Nanobody design against the mouse FKBP6 PPIase domain

The target was the FKBP-type domain of inactive peptidyl-prolyl cis-trans isomerase FKBP6 from Mus musculus.

Target sequence: DASVLVKYSGYLEHMDKPFDSNCFRKTPRLMKLGEDITLWGMELGLLSMRKGELARFLFKPAYAYGTLGCPPLIPPNATVLFEIELIDFL

Starting nanobody (numbered sequentially along the chain): EVQLVESGGGLVQTGDSLRLSCAASGSLSGVYQAAWFRQAPGKQRELVARVWSNGSTQYADFAKVRFTISRDTAKQTVYLQMSSLRPEDTAVYYCAVEVRRRGYWGQGTQVTVSS

Folding the sequences together gives this model.
């Protein structure tokens, strides 16, 4: 039920370009855990962070998109890197 | 092992609604995720919607307003409710589930939306 104000970029291993990112927006994104932030790894990562922290997480498939992936961008069993800046809790 | 059978596809007109069903041959109580994907002719397969084991959902932008994914564990069925259908929704729709780190896919059901 918690809301967070975040900037993030998600990458496949060995890729320079993110498959998902809000870091290029002028304002951080307000997101609700469980609704807007659906990856289990991302929820766990955010809960481990402090306000103002920038962290990088490597999520194995079990904490990310699993065996189904998210075609066309995310293949099955992909490990993903998330760079997350937690700006505030609400 | 899980086997998936989709149903509910067909030919409809722009503006119509359809509900796709995906019947599973095993318990869905242990499912990490269930999802619907689609593939139009000449296009790559793409996510339509998924529901995670904790009930949270993810929708493609084109689906967020018009489509709803749901799961009925008692009936071992995954649904995709589609409304306000458009010709660009024409595709083969595939159901998929992940159980114990294994993904299972149905054979697909055709949805064709005429103008």
């Amino acid at each position: 039920d918690a809301s967070v104000l975040v900037k993030y970029s998600g990458y496949l291993e060995h890729m320079d370009k993110p498959f998902d990112s809000n870091c290029f927006r002028k304002t951080p994104r307000l997101m609700k855990l469980g609704e807007d932030i659906t990856l289990w790894g991302m929820e766990l990562g955010l809960l481990s962070m402090r306000k103002g922290e920038l962290a990088r997480f490597l999520f194995k498939p079990a904490y990310a998109y699993g065996t189904l992936g998210c075609p066309p961008l995310i293949p099955p069993n992909a490990t993903v890197l998330f760079e997350i800046e937690l700006i505030d809790f609400l | 092992e899980v086997q998936l059978v989709e149903s509910g596809g067909g030919l409809v007109q722009t503006g119509d609604s359809l509900r796709l069903s995906c019947a599973a041959s095993g318990s869905l109580s242990g499912v990490y995720q269930a999802a619907w994907f689609r593939q139009a002719p000449g296009k790559q397969r793409e996510l339509v919607a998924r529901v995670w084991s904790n009930g949270s959902t993810q929708y493609a932008d084109f689906a967020k307003v018009r489509f709803t994914i749901s799961r009925d564990t008692a009936k071992q069925t995954v649904y995709l409710q589609m409304s306000s259908l458009r010709p660009e929704d024409t595709a083969v729709y595939y159901c998929a589930v992940e159980v114990r780190r294994r993904g299972y896919w149905g054979q697909g059901t055709q949805v064709t939306v005429s103008s």

All structures and binding effects here were computed rather than measured, and may be mistaken.

Step 1. Carrying Y32S/R102G, the binder was predicted to bind worse than the starting design. No reliable pose emerged. In CDR1, Y32 had hydrogen-bonded to the backbone of target A62 and A64 and rested against A62, whereas R102 in CDR3 only grazed target T67. Serine lacks tyrosine's reach and ring, making it the likelier cause, though the substitutions were not separated.

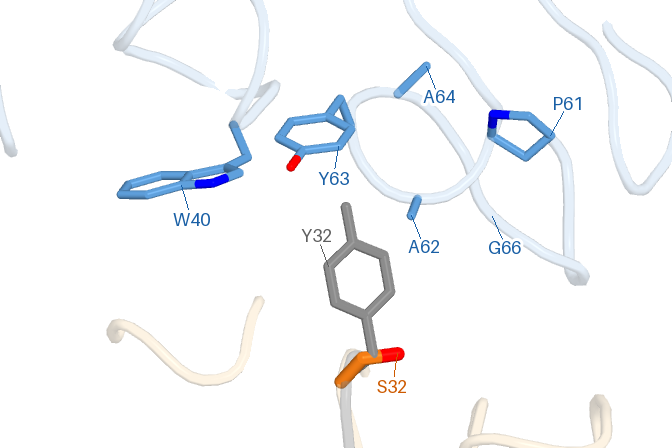
Y32S near target W40, A62 and A64, with the old side chain gray, the new one orange and target residues blue. Here and below, any dashes link polar atoms that lie close in one sampled model; the text goes by what most predictions agree on, which may be fewer bonds.

Step 2. When A96D/G103E was introduced, the modelled complex was weaker. Its arrangement was uncertain. Both positions lie in CDR3, where A96 had packed against target L68 and the G103 backbone had hydrogen-bonded to target T67. Carboxylates are costly to bury beside a leucine, and replacing glycine may have strained the backbone.

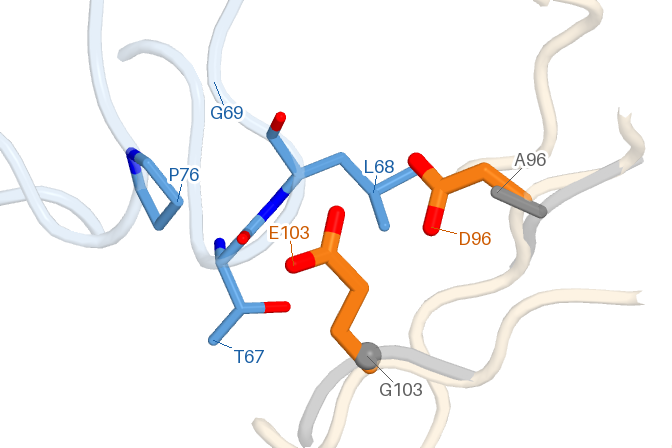
A96D/G103E laid onto the earlier pose, with target T67, L68 and G69.

Step 3. Predicted affinity for R50T/V97W was compromised. The binder could not be placed with confidence. R50 in CDR2 had hydrogen-bonded to the backbone of target G69, and V97 in CDR3 had brushed target L68. Threonine probably could not reach G69, but crowding by the bulky tryptophan could equally explain the loss.

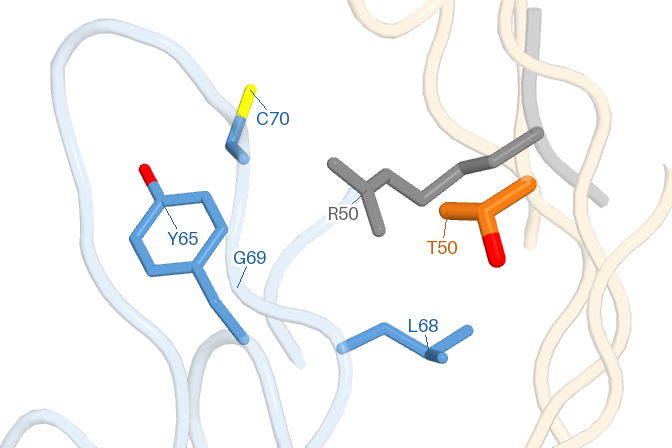
R50T with target Y65, L68, G69 and C70.

Step 4. With R50E/S56Y in CDR2, the binder was expected to bind worse than the best design so far. It found no convincing pose. Glutamate cannot donate a hydrogen bond to target G69 as arginine had. S56 had only skimmed target G34, and a tyrosine may have been too large beside that loop.

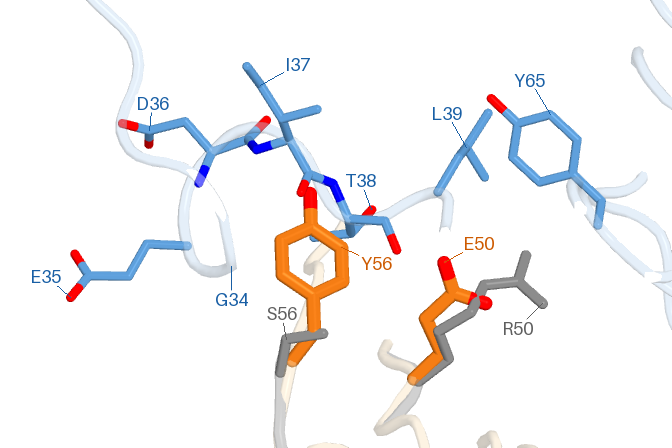
R50E/S56Y laid onto the earlier pose, with target G34 to L39 and Y65.

Step 5. When W52F/T57K was introduced into CDR2, the predicted complex was about as tight as before. W52 had lain against target T38 and L39, and the smaller F52 kept only T38. K57, like the threonine, hardly touched target E35 and T38. A smaller aromatic ring seemed sufficient, but the starting design was retained.

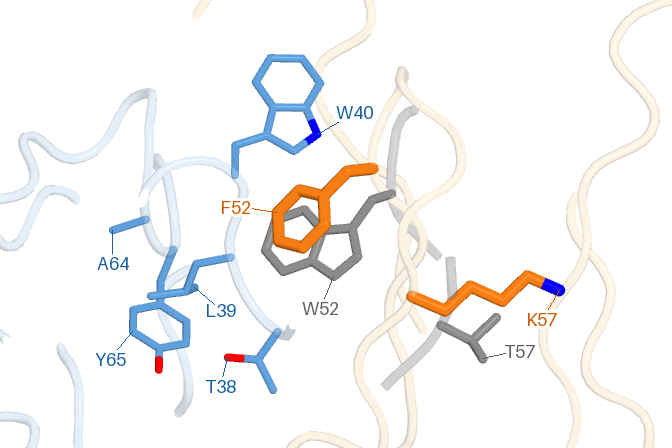
W52F/T57K with target T38, L39, W40 and Y65.

Step 6. Computed affinity for N54E/A96K was reduced. No dependable pose was obtained. N54 in CDR2 had been in marginal contact with target E43, which would tend to repel a glutamate. Lysine put a long, charged side chain where A96 had met target L68. Either mismatch could have been responsible.

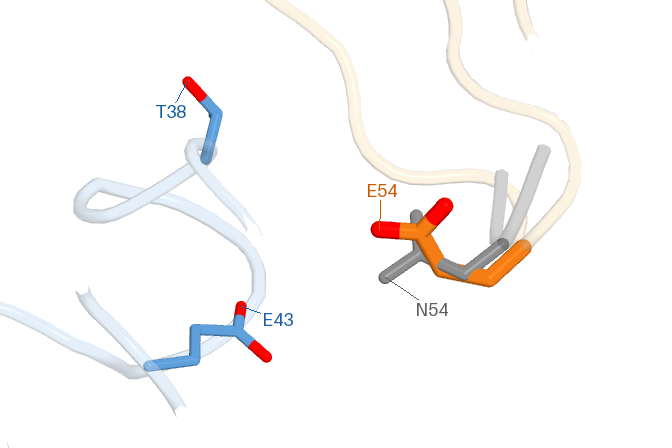
N54E laid onto the earlier pose, with target T38 and E43.

Step 7. Carrying Y32M/A96M, the binder was predicted to bind worse than the best design so far. Its placement was again unclear. Methionine is hydrophobic but lacks the hydroxyl with which Y32 could bond to the backbone of target A62 and A64. At position 96, it may have overfilled the space beside target L68.

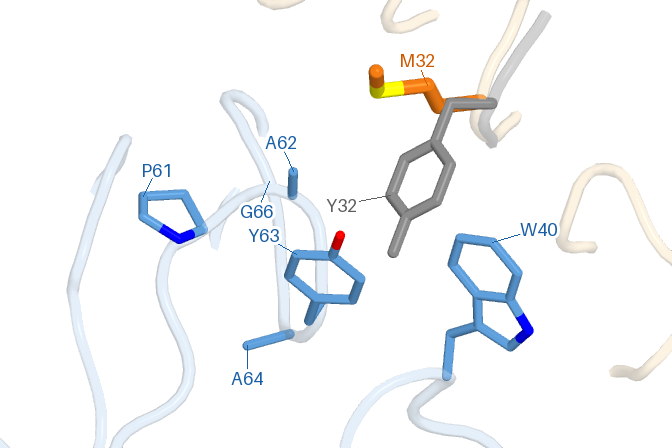
Y32M laid onto the earlier pose, with target W40, A62 and A64.

Step 8. When Q58N/A96V was introduced, the modelled complex was essentially no different in strength. V96 packed against target L68 as alanine had, while N58 in CDR2 gave up faint contacts with target T38, Y65 and C70. Binder N54 and S56 gained hydrogen bonds to the backbone of target I37 and E35, and R101 reached target A62. Meanwhile, Y32 lost its bond to A62, and framework L47 and W105 left C70 and L68. These shifts apparently cancelled out, and neither substitution was kept.

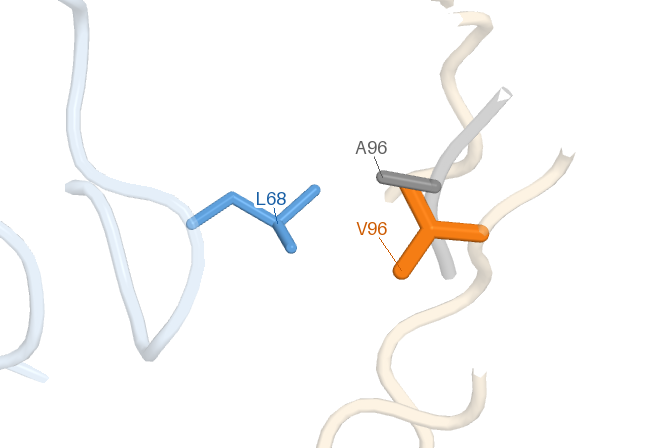
A96V beside target L68.

Step 9. Predicted affinity for E98W/R102L in CDR3 was compromised. The pose could not be established. E98 had packed against target G66 and T67 and hydrogen-bonded to T67, including its backbone. Tryptophan cannot accept hydrogen bonds as a carboxylate does, which probably mattered more than replacing the peripheral R102.

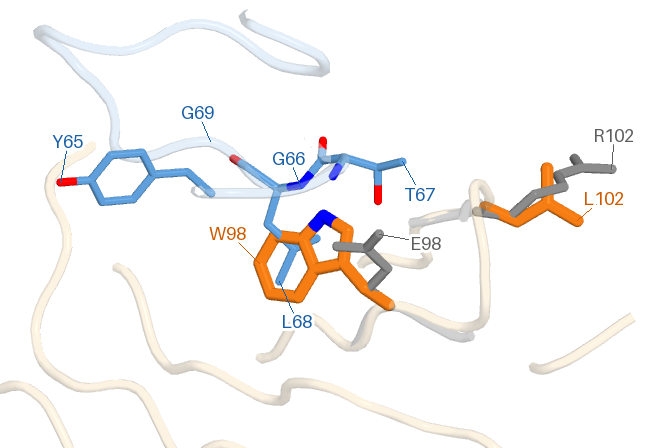
E98W/R102L laid onto the earlier pose, with target Y65 to G69.

Step 10. Carrying Q33W/R102T, the binder was predicted to bind far better than the best design so far. W33 in CDR1 preserved glutamine's hydrogen bond to the backbone of target Y65 and its packing against L68, while T102 stayed marginal to target T67. Neighbouring Y32 traded its bond to target A62 for one to the W40 backbone and packed against W40 and A64, although A96 eased away from L68. The larger ring at position 33 may have seated CDR1 better. Both substitutions were carried forward.

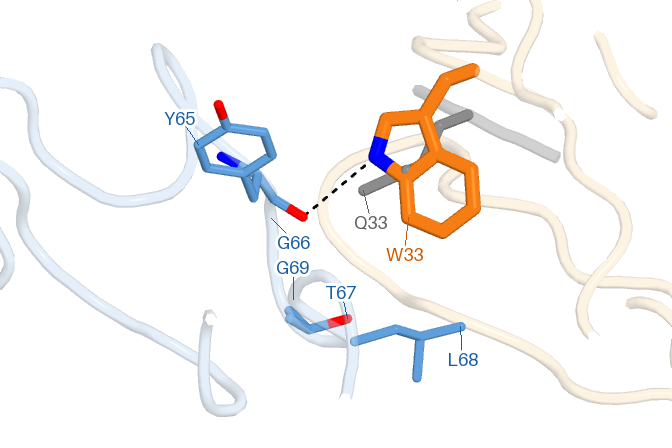
Q33W with target Y65, G66, T67 and L68.

Step 11. When N54R/S56A was introduced, the predicted complex was tighter. In the step 10 design, N54 had touched target G34 and hydrogen-bonded to E43, and both N54 and S56 had bonded to the I37 backbone. R54 kept G34, reached W40 and formed a salt bridge with E43. A56 retained serine's packing against target D36 but not E35. Pairing charges with the helical E43 plausibly outweighed the lost bonds, and both substitutions were kept.

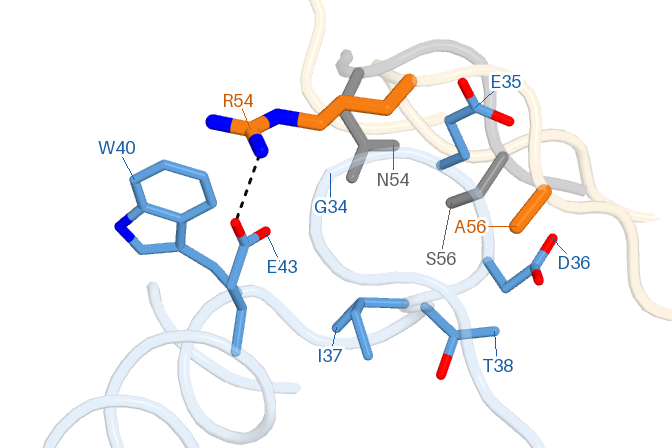
N54R/S56A with target G34 to T38, W40 and E43.

Step 12. Computed affinity for R50V/A96V was severely compromised. The binder adopted a different pose. R50 had bonded to target G69 and packed against C70, but V50 lay against L30, and V96 grazed T27 instead of L68. Since A96V had been tolerated in step 8, suspicion fell on V50 or the combination, though the surrounding design had also changed.

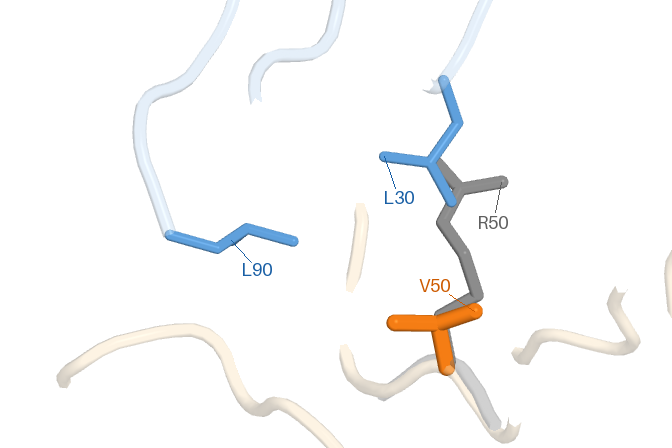
R50V with target L30 and L90, the old binder laid onto the new pose.

Step 13. With R54V/A56N, the binder was expected to bind far worse than the best design so far. V54 packed against target E35, losing arginine's contacts with G34 and W40 and its salt bridge to E43. N56 touched target T38 instead of D36. The result supported a role for the charge pair without isolating it.

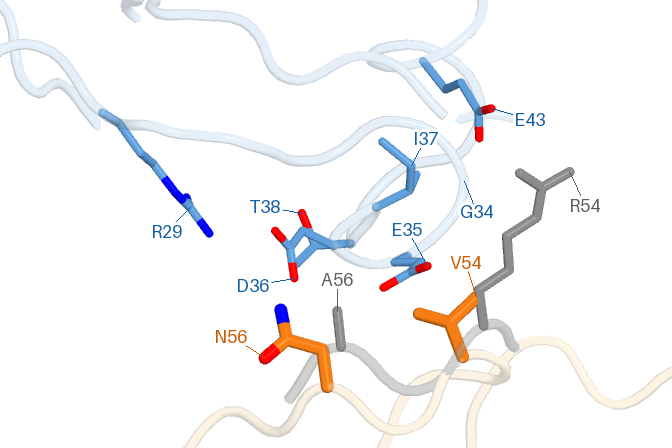
R54V/A56N with target G34 to T38 and E43.

Step 14. When Y32D/V97H was introduced, the modelled complex was much weaker. No pose was trustworthy. Y32 had packed against target W40 and A64 and bonded to their backbones, which a short, charged aspartate would struggle to reproduce. Histidine at position 97, previously barely in reach of target L68, may also have disturbed CDR3.

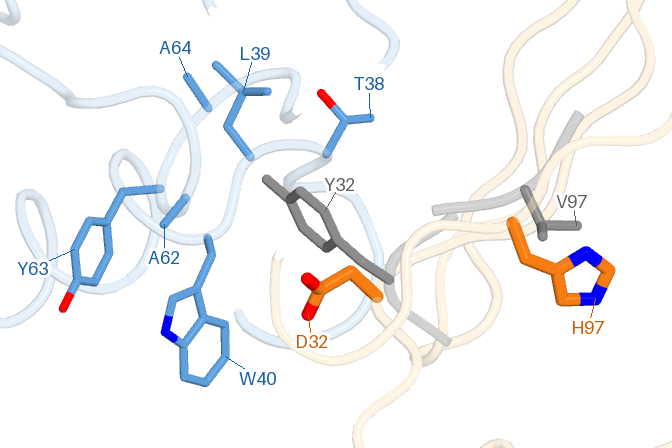
Y32D/V97H with target L39, W40, A62 and A64.

Step 15. Predicted affinity for G30D/W33Q in CDR1 was reduced. Position 30 made no lasting target contact before or after, and Q33 still engaged target Y65 and L68. However, Y32 lost its bond to target W40 and its packing against W40 and A64, returning to A62. New contacts of binder F37 with L68 and W52 with T38 did not compensate. With T102 still present, this reversal suggested that W33 had repositioned Y32 in step 10, although D30 may have contributed here.

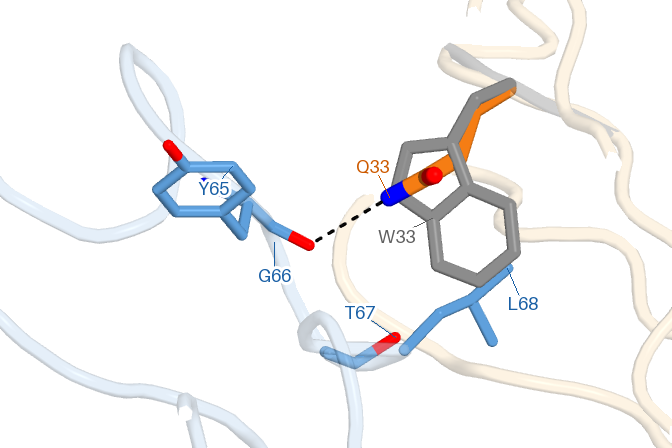
W33Q with target Y65 to L68, the old binder laid onto the new pose.

Step 16. Carrying Y32R/Y104H, the binder was predicted to bind far worse than the best design so far. It had no well-defined pose. Arginine can donate hydrogen bonds, but probably could not match the fit of tyrosine's ring against target W40 and A64. Y104 in CDR3 had only brushed target L68.

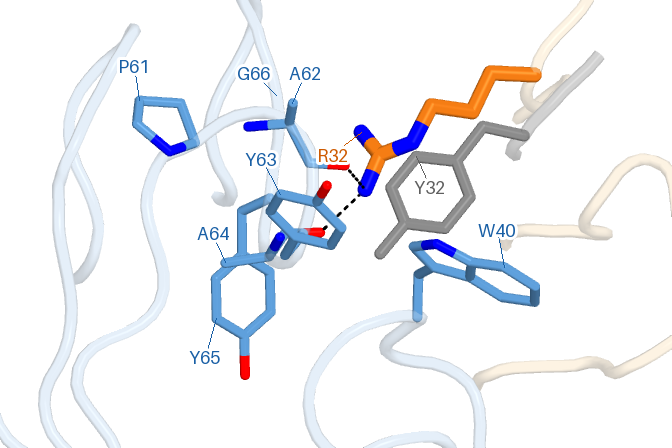
Y32R with target W40 and P61 to G66.

Step 17. When A96I/T102N was introduced, the computed complex was much weaker. Its geometry was unresolved. A96 and T102 had only lightly touched target L68 and T67, so lost contacts do not explain the result. Isoleucine may have exceeded the space available at position 96.

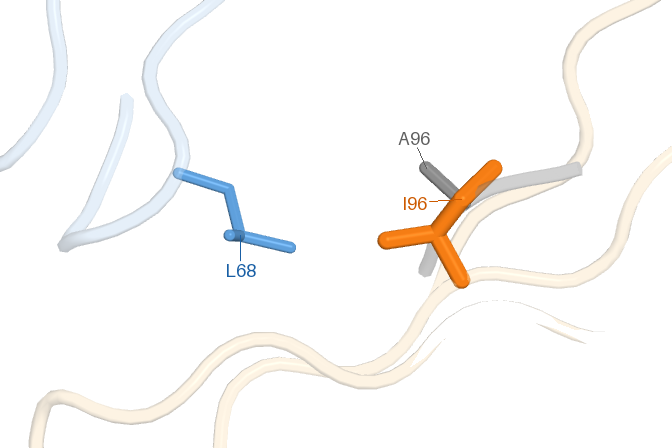
A96I beside target L68.

Step 18. Predicted affinity for R50S/S53M in CDR2 was improved. S50 gave up arginine's bond to target G69 and its packing against C70, while M53 packed against target W40, where serine had made no stable contact. Binder W33 gained packing against Y65 and C70, and A96 regained L68. The small serine may have made room for W33 while methionine added hydrophobic contact. The G69 bond was therefore dispensable in this setting, and both substitutions were carried forward.

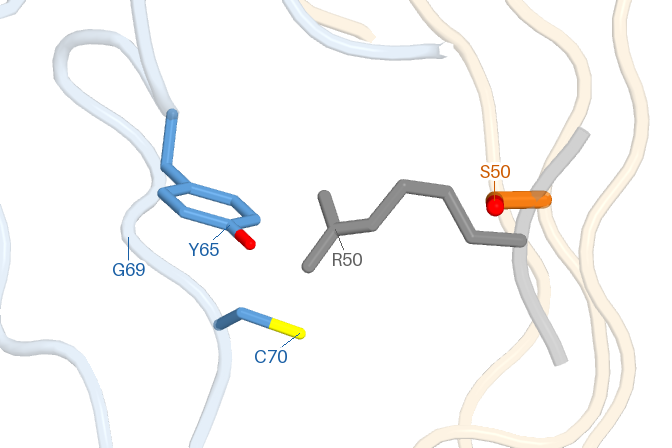
R50S with target Y65, G69 and C70.

Step 19. With Y32R/G103L, the binder was expected to bind far worse than the best design so far. No credible pose remained. Y32 had been bonding to the backbone of target W40, Y63 and A64 and packing against W40 and A64. Arginine probably fitted poorly there, and leucine may have distorted the backbone through which G103 bonded to target T67.

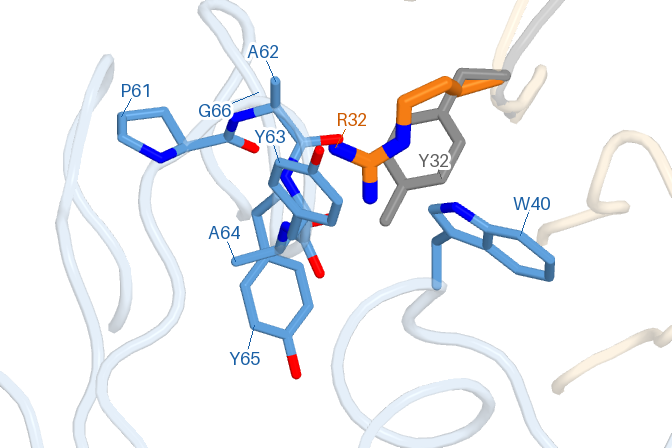
Y32R laid onto the earlier pose, with target W40 and P61 to G66.

The best design overall came from step 18 and carried Q33W/R50S/S53M/N54R/S56A/R102T. It was predicted to bind far better than the start, with moderate confidence in its interface.

Final sequence: EVQLVESGGGLVQTGDSLRLSCAASGSLSGVYWAAWFRQAPGKQRELVASVWMRGATQYADFAKVRFTISRDTAKQTVYLQMSSLRPEDTAVYYCAVEVRRTGYWGQGTQVTVSS

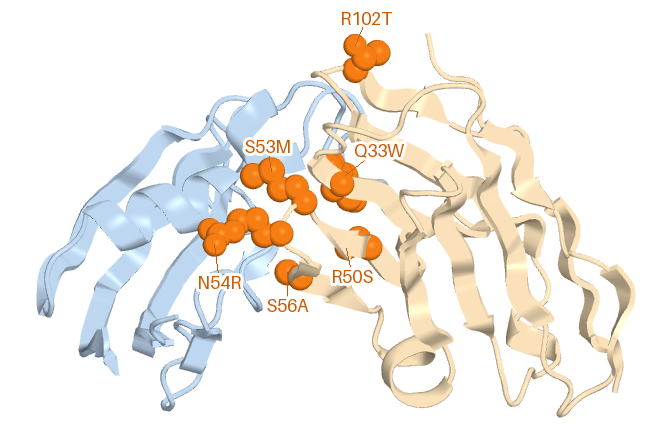
The whole final complex, with the target pale blue, the binder pale orange and side chains that differ from the start as orange spheres.

The predictions favored aromatic residues in CDR1 that both pack and hydrogen-bond to exposed backbone: Y32 against target W40, Y63 and A64, and W33 against Y65, with further packing on L68 and C70. In CDR2, they favored an aromatic at 52 over target T38, a hydrophobic M53 against W40 paired with a small S50, and a positive R54 facing E43 paired with a small A56. In CDR3, E98 and the G103 backbone bonded to target T67, while framework F37, Q44, L47 and W105 covered the target loop from L68 to P72.

The predictions argued against replacing Y32, E98 or G103, placing glutamate or valine at 54, adding bulk at 97, or putting anything charged or larger than valine at 96. Position 50 depended on context, with threonine, glutamate and valine all appearing in variants predicted to be weaker. Because substitutions always came in pairs, each single-position preference remains an inference.